# Nanobody design on a Streptomyces chagasin-domain protein

The binder covered a surface of strands and loops on a proteinase inhibitor I42 chagasin domain-containing protein from Streptomyces, a surface mixing glutamates, arginines and aromatic side chains. All structures and outcomes here were computed, and none was measured.

Target sequence: MGGSVGEVRVSARDSLVRVRAGDDVVVELPENPSTGYRWEITGIEGLDVTGDDHTPAPPGPAGAELVGAGGTRVLRLRAEKAGEGRLELAYRRPWEAEGENEGEYALRVTVV

Starting nanobody: QVQLQESGGGLVQAGGSLRLSCAASGNIFSINTMGWYRQAPGKERELVASISSTGRTNYADSVKGRFTISRDNAKNTVYLQMNSLKPEDTAVYYCAAGESGAIFFKHLREEDFDYWGQGTQVTVSS

Backbone model:
């Protein structure tokens, strides 16, 4: 596609990414909504959320469906301005926001 | 590459205190989680405490209320304050650091840490 902005995908292992101004950052994290736990944004700077979706788990090896497998949370972010961006998420039940989080995600984004 | 250097170990009487330090150097911008493991003679290495880049802490049940992990992001240093020490706390203590962006505190495993210090001995005498 001529003239399209870049798209950079990151996952649970990624804590740092370098992108150009105008690029999308697509954050994919495991999430099992049946447990009540969800990724919630607890900090965001220098990035705008443009999409927020959940994708079911893919079929297992040899096409077998993995019973009880969770899915993937997909957050789409736009990095509009050069500089440093950040995204911080907590994996928790929404009604327990003041308690201890089950998990956390932290991403630093260098926007050039 | 990240290098971790522990300090502060030694010999102490039961009931005493020690403070361990672990300074990180090198390409440290990517580090999210830091923590302390320990290994007593003849035992498997176990997680003692961990701290995320946002300051969230987690402790092994055996040390809760006695040990405190803290982190100075400006110095890229993590500390373990160990109070009310018992002979059972005798071990080599290892600093560890992980680059993973996601941390699941109740499921942290050795494989989630990418860098390890060489260890510092803590010996608690009766």

Numbering runs sequentially along each chain, not by an antibody scheme. Residues belong to the binder unless labelled as the target's.

At the start, CDR1 lay by target S15, L16 and R108, and CDR2 faced target E88, E100 and E104. CDR3 ran from target A12 to the target strand around E104.

## Trial 1

I31L changed a CDR1 residue with no steady target contact. Predicted binding was essentially unchanged. Leucine found no partner either, and the swap was dropped.

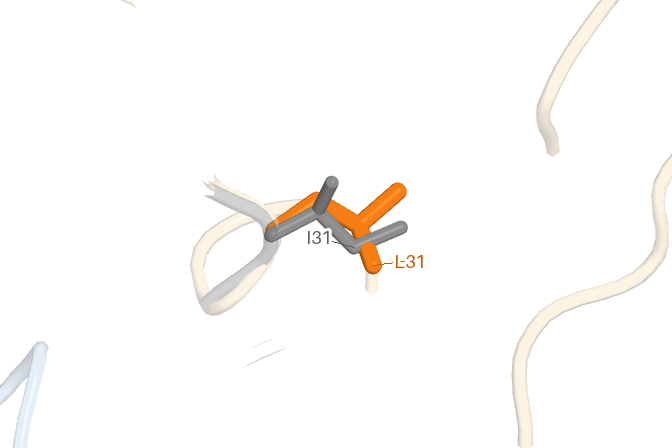
I31L, with the old side chain gray, the new one orange, and no target residue (blue in close-ups) near enough to draw. Only one of the repeated predictions is pictured each time, with dashes for its possible hydrogen bonds; the text goes by what most predictions agree on, which may be fewer bonds.

## Trial 2

F104Y added a hydroxyl to the CDR3 ring resting against target W39 and Y91. The calculation was indifferent. Tyrosine kept target W39 but lost Y91, so either ring appeared acceptable. F104 stayed.

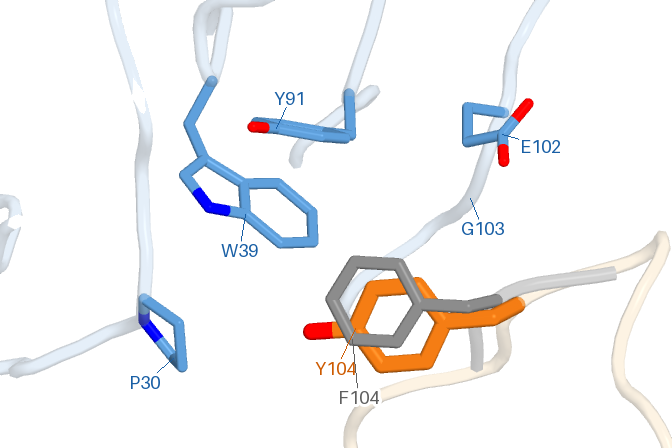
F104Y beside target W39 and Y91.

## Trial 3

I103R, F104R and F105K made a hydrophobic CDR3 stretch basic. I103 and F105 had bonded backbone to backbone with target E104 and E102, while F104 met target W39 and Y91. The set was strongly disfavored by the calculation and gave no reliable binding mode. Nearby glutamates apparently could not compensate for lost hydrophobic packing.

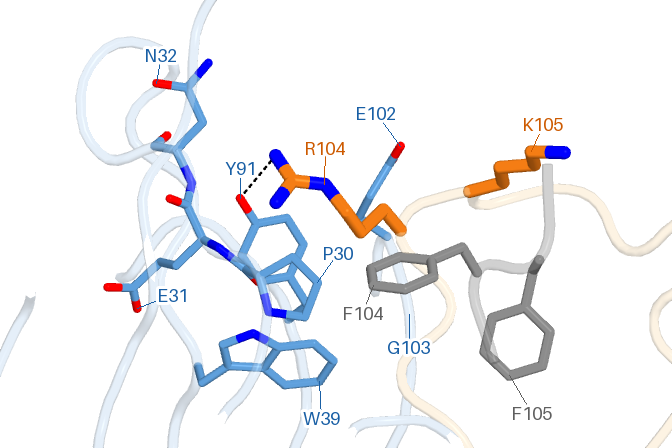
F104R and F105K near target W39, Y91 and E102.

## Trial 4

T54R replaced a CDR2 threonine that touched target E88 and hydrogen-bonded to target E104. It was predicted to improve binding and entered the working design. Arginine formed salt bridges with both glutamates and hydrogen bonds to target T42 and the L89 backbone. Charge pairing probably outweighed the loss of S30's bond to target S15.

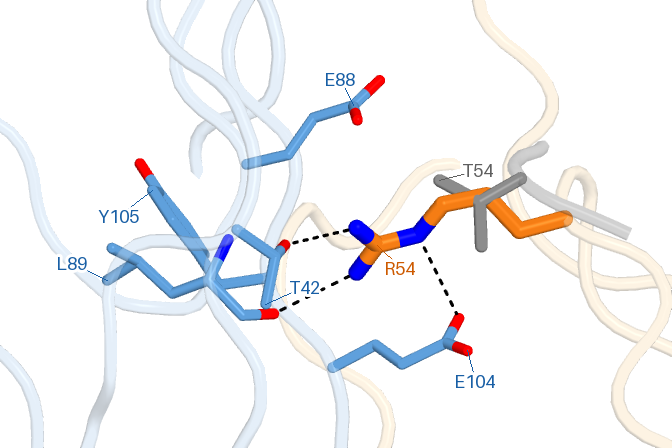
T54R among target T42, E88, L89 and E104.

## Trial 5

I31L, S100K and F105L came together. I31 had been free, S100 had bonded to the target A12 backbone, and F105 had lain along target E102 to E104. The calculation favored the trio, and all were kept. K100 leaned on target R13, L105 only grazed target E102, and F104 gained target G103. L31 remained free, and R54 lost its salt bridge to target E104. These contacts did not explain the gain.

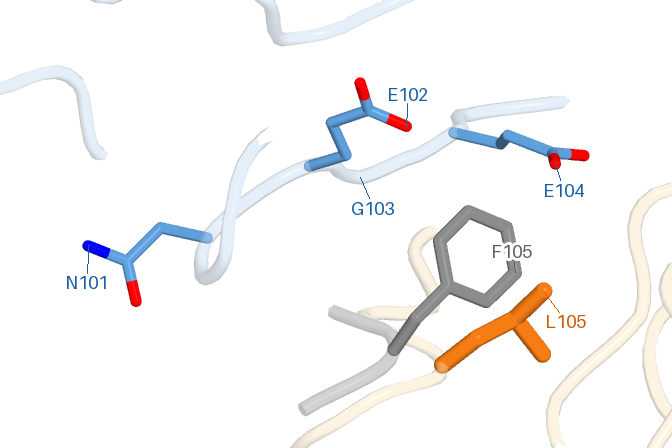
F105L alongside target E102, G103 and E104.

## Trial 6

G101L, F104P and L105M altered CDR3, where G101 had backbone bonds to target A12 and A106, F104 met target W39, Y91 and G103, and L105 brushed target E102. The swaps were predicted to impair binding severely, leaving no credible placement. Leucine may have crowded the glycine's site, while proline removed a ring and constrained the backbone.

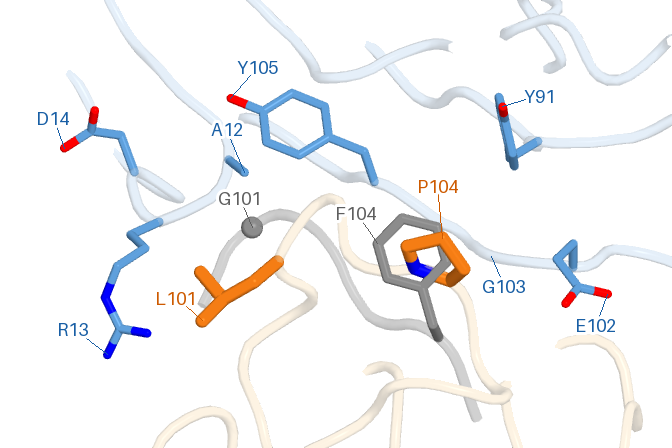
G101L and F104P near target A12, R13, Y91 and G103.

## Trial 7

N32Y, R54T and I103F involved all three CDRs. N32 had grazed target S15 and A106, while R54's side chain and I103's backbone met target E104. The calculation heavily disfavored the result. Y32 had no steady partner, T54 regained its original contacts, and F103 kept the backbone bond, leaving the drop without an evident cause.

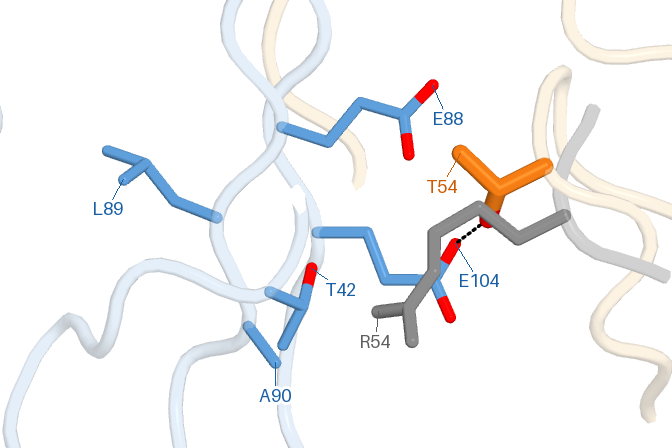
R54T facing target E88 and E104.

## Trial 8

N32T, I103L and F104Y changed the light contact with target S15 and A106, the residue paired with target E104, and the ring against target W39, Y91 and G103. A large impairment of binding was predicted. T32 still brushed target S15, L103 stayed paired, and Y104 lost only target G103. Leucine's weaker strand preference than isoleucine was one possible cause.

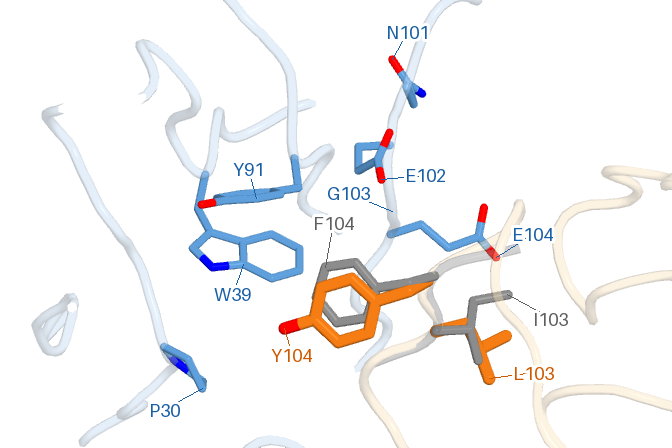
F104Y and I103L by target W39, Y91 and E104.

## Trial 9

E99T, I103V and F104Y changed CDR3 residues that respectively met target S15, target E104, and target W39, Y91 and G103. The combination was favored and became the working design. Both backbone bonds, to target S15 and E104, persisted, and Y104 kept target W39 and G103. Valine, beta-branched like isoleucine, plausibly suited the extended backbone, but no swap could be credited alone.

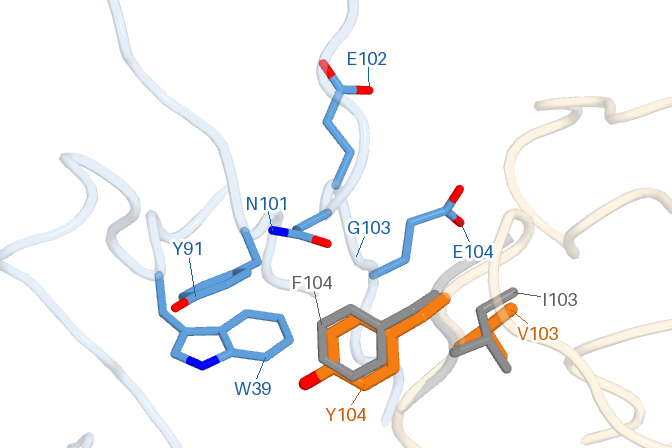
F104Y and I103V with target W39, G103 and E104.

## Trial 10

R54T, T99L, K100P and Y104F replaced residues touching target E104, S15, R13 and W39, respectively. They were predicted to impair binding greatly, and no dependable complex emerged. T54 and F104 had worked before, so suspicion fell on L99 and especially P100, which could have distorted the backbone leading into G101.

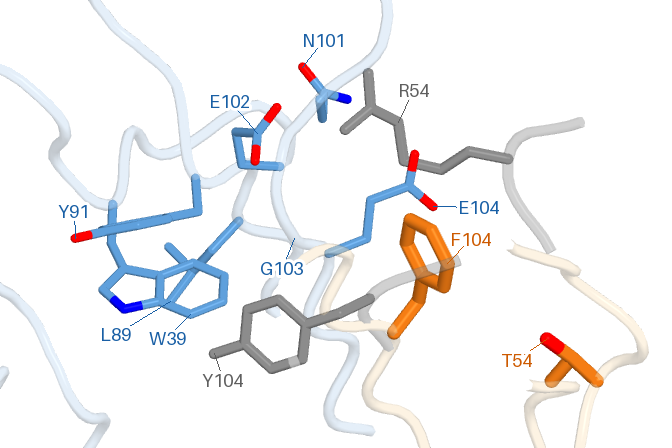
Y104F and R54T near target W39, Y91 and E104.

## Trial 11

F29Y, R56N, T99Y and L105N were tried next. R56 had salt bridges to target E102 and E104, T99 bonded to target S15, and F29 and L105 grazed target R108 and E102. The calculation strongly disfavored this variant and could not place it reliably. Losing R56's charge beside the glutamates may have contributed.

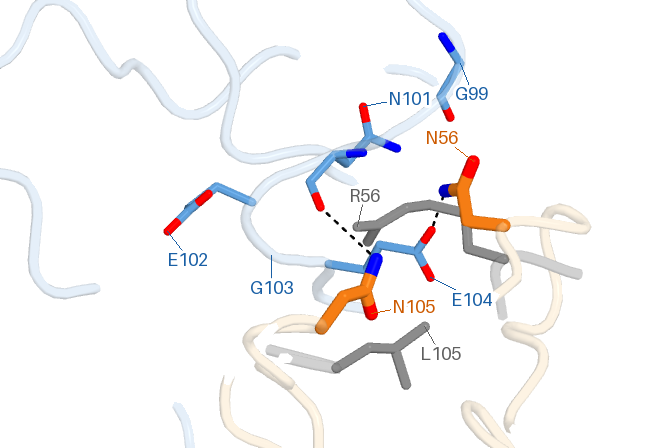
R56N and L105N near target E102 and E104.

## Trial 12

T99N, V103F and K106R changed the backbone partners of target S15 and E104, plus a lysine that paired with target E98 and touched E100. Binding was predicted to be much impaired. The backbone bonds held and F103 added packing on target E104. R106 paired with target E102, which R56 lost, and H107 lost its bond to the target E100 backbone. This rearrangement, or F103 as in trial 7, could have been responsible.

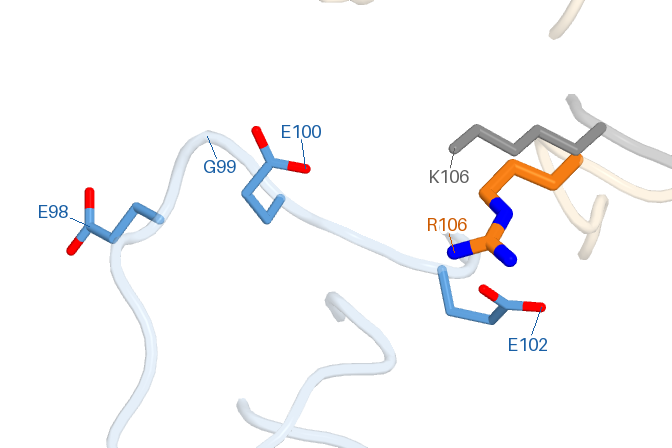
K106R beside target E98, E100 and E102.

## Trial 13

Y104R alone replaced the ring lying against target W39 and G103. It was sharply disfavored. Arginine left target W39 and merely skimmed target Y91, E102 and G103, while R56 and H107 lost bonds to the target's acidic loop. A flexible, charged chain apparently could not substitute for aromatic packing.

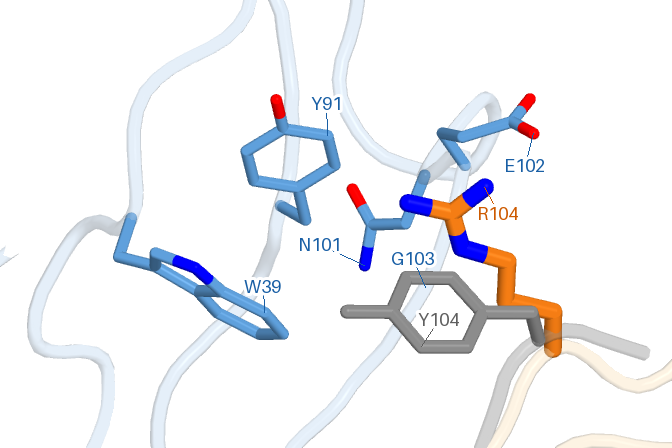
Y104R near target W39, Y91 and E102.

## Trial 14

G101M, A102L and L105V enlarged the small residues bonded to the target A12 backbone and shortened the one brushing target E102. The calculation predicted severely impaired binding, with no trustworthy arrangement. Added bulk at 101 and 102 probably kept the backbones apart.

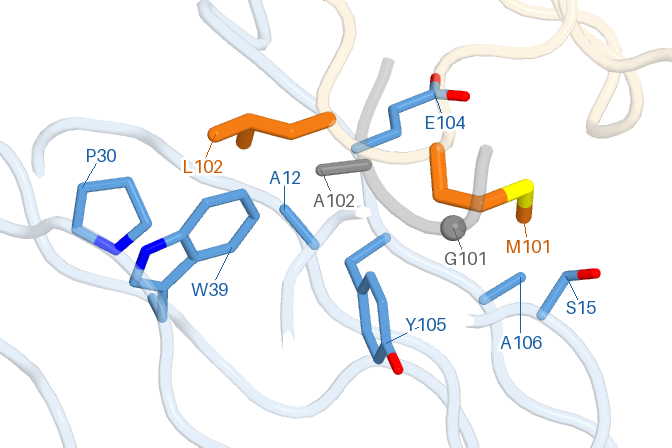
G101M and A102L among target A12, Y105 and A106.

## Trial 15

I28L and N32Y in CDR1 accompanied the reversions R54T and T99E. I28 had been free, N32 had bonded to the target A106 backbone, R54 had touched target E104, and T99 had bonded to target S15. The set was predicted to improve binding and was carried forward.

L28 and L31 now both met target L16, a hydrophobic cluster that may explain the gain. Y32 had no steady contact, E99 kept its backbone bond, and T54 again met target E88 and E104. Arginine had already lost its salt bridges, so it may have had little left to offer. With N32Y and R54T accepted here, I103F became the likelier culprit in trial 7.

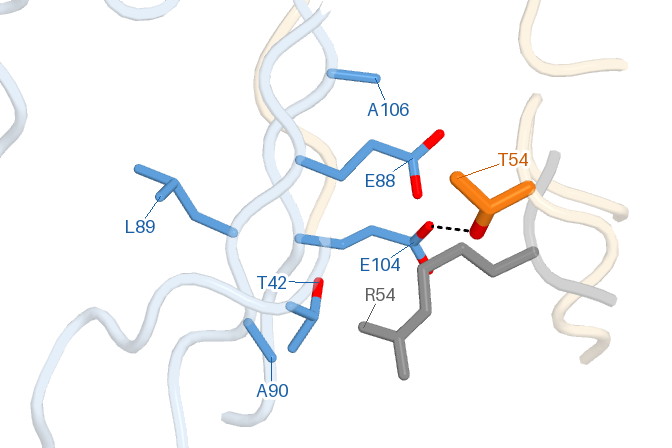
R54T next to target E88 and E104.

## Trial 16

L31I, S52G, E99R and G101S replaced residues meeting, in order, target L16 and R108, target E104, target S15, and target A12 and A106. The calculation strongly disfavored them and settled on no convincing complex. Removing S52's hydrogen-bonding hydroxyl or crowding position 101 could each have hurt.

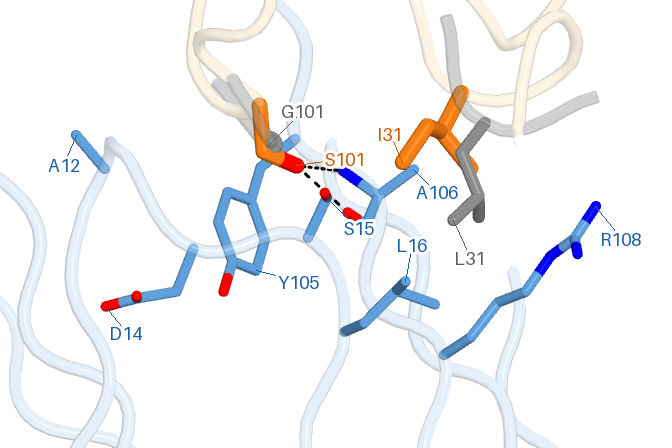
G101S and L31I near target A12, L16, A106 and R108.

## Trial 17

R56N, K100W and A102Y changed residues resting on target E104, R13 and A12. R56 and K100 also sat near like charges, target R92 and R13. Predicted binding was greatly impaired, and the placement became uncertain. Any relief of repulsion was apparently outweighed, perhaps by tyrosine's bulk in alanine's place.

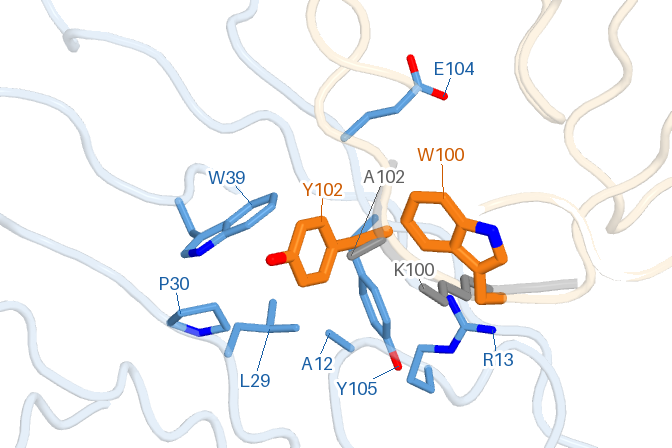
A102Y and K100W by target A12, R13 and W39.

## Trial 18

E99W, G101S and Y104G altered the backbone partners of target S15, A12 and A106, and the ring against target W39, Y91 and G103. This variant was heavily disfavored and lacked a reliable binding mode. Deleting the ring probably cost essential packing, and serine may again have crowded position 101.

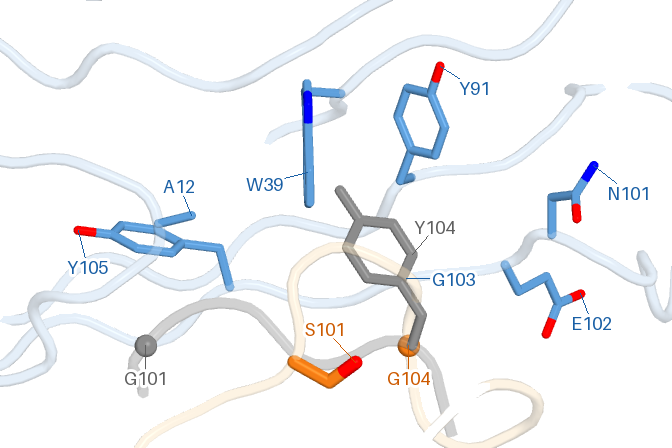
G101S and Y104G, laid onto the earlier design's pose, near target A12, W39 and Y91.

## Trial 19

T54E, R56K, Y104R and L105F spanned CDR2 and CDR3. T54 and R56 had met target E104, Y104 had rested on target W39 and Y91, and L105 had grazed target E102 and E104. The swaps were predicted to impair binding badly, with no dependable fit. Y104R had been damaging alone, and E54 probably added repulsion from target E88 and E104.

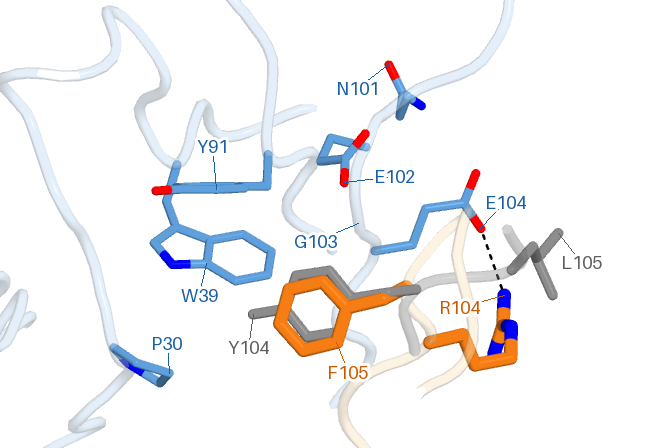
Y104R and L105F near target W39, Y91 and E102.

## The final design and the target's preferences

The best design came from trial 15 and carried I28L, I31L, N32Y, S100K, I103V, F104Y and F105L. The calculation favored it greatly over the start and modelled its interface confidently.

Final nanobody: QVQLQESGGGLVQAGGSLRLSCAASGNLFSLYTMGWYRQAPGKERELVASISSTGRTNYADSVKGRFTISRDNAKNTVYLQMNSLKPEDTAVYYCAAGEKGAVYLKHLREEDFDYWGQGTQVTVSS

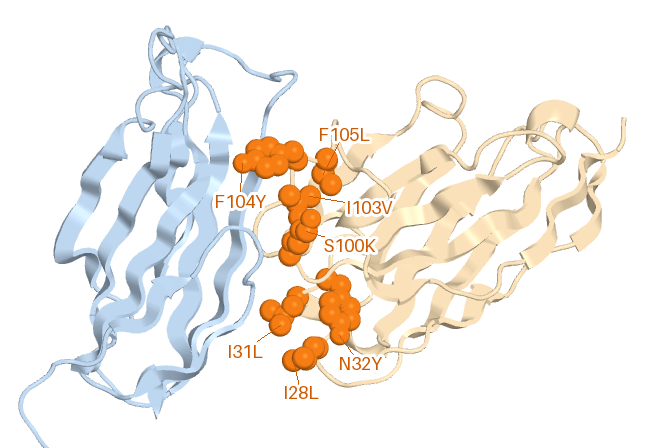
The final complex, with the target pale blue, the binder pale orange and side chains that differ from the start as orange spheres.

The predictions favored a CDR3 bonded through its backbone to target A12, S15, E104 and A106. That went with small G101 and A102, beta-branched valine or isoleucine at 103, and phenylalanine or tyrosine at 104 against target W39 and Y91. K106 and H107 held the target loop around E100.

Elsewhere they favored leucines at 28 and 31 against target L16, and hydrogen-bond donors facing target E88 and E104: S52, and threonine or arginine at 54 depending on context. R56 remained in every favored design.

The clearest thing to avoid was losing the ring at 104, even for a positive charge near glutamates. Larger residues at 101 or 102, leucine or phenylalanine at 103, proline at 100 or 104, and glutamate at 54 were also disfavored, though only in combination with other swaps.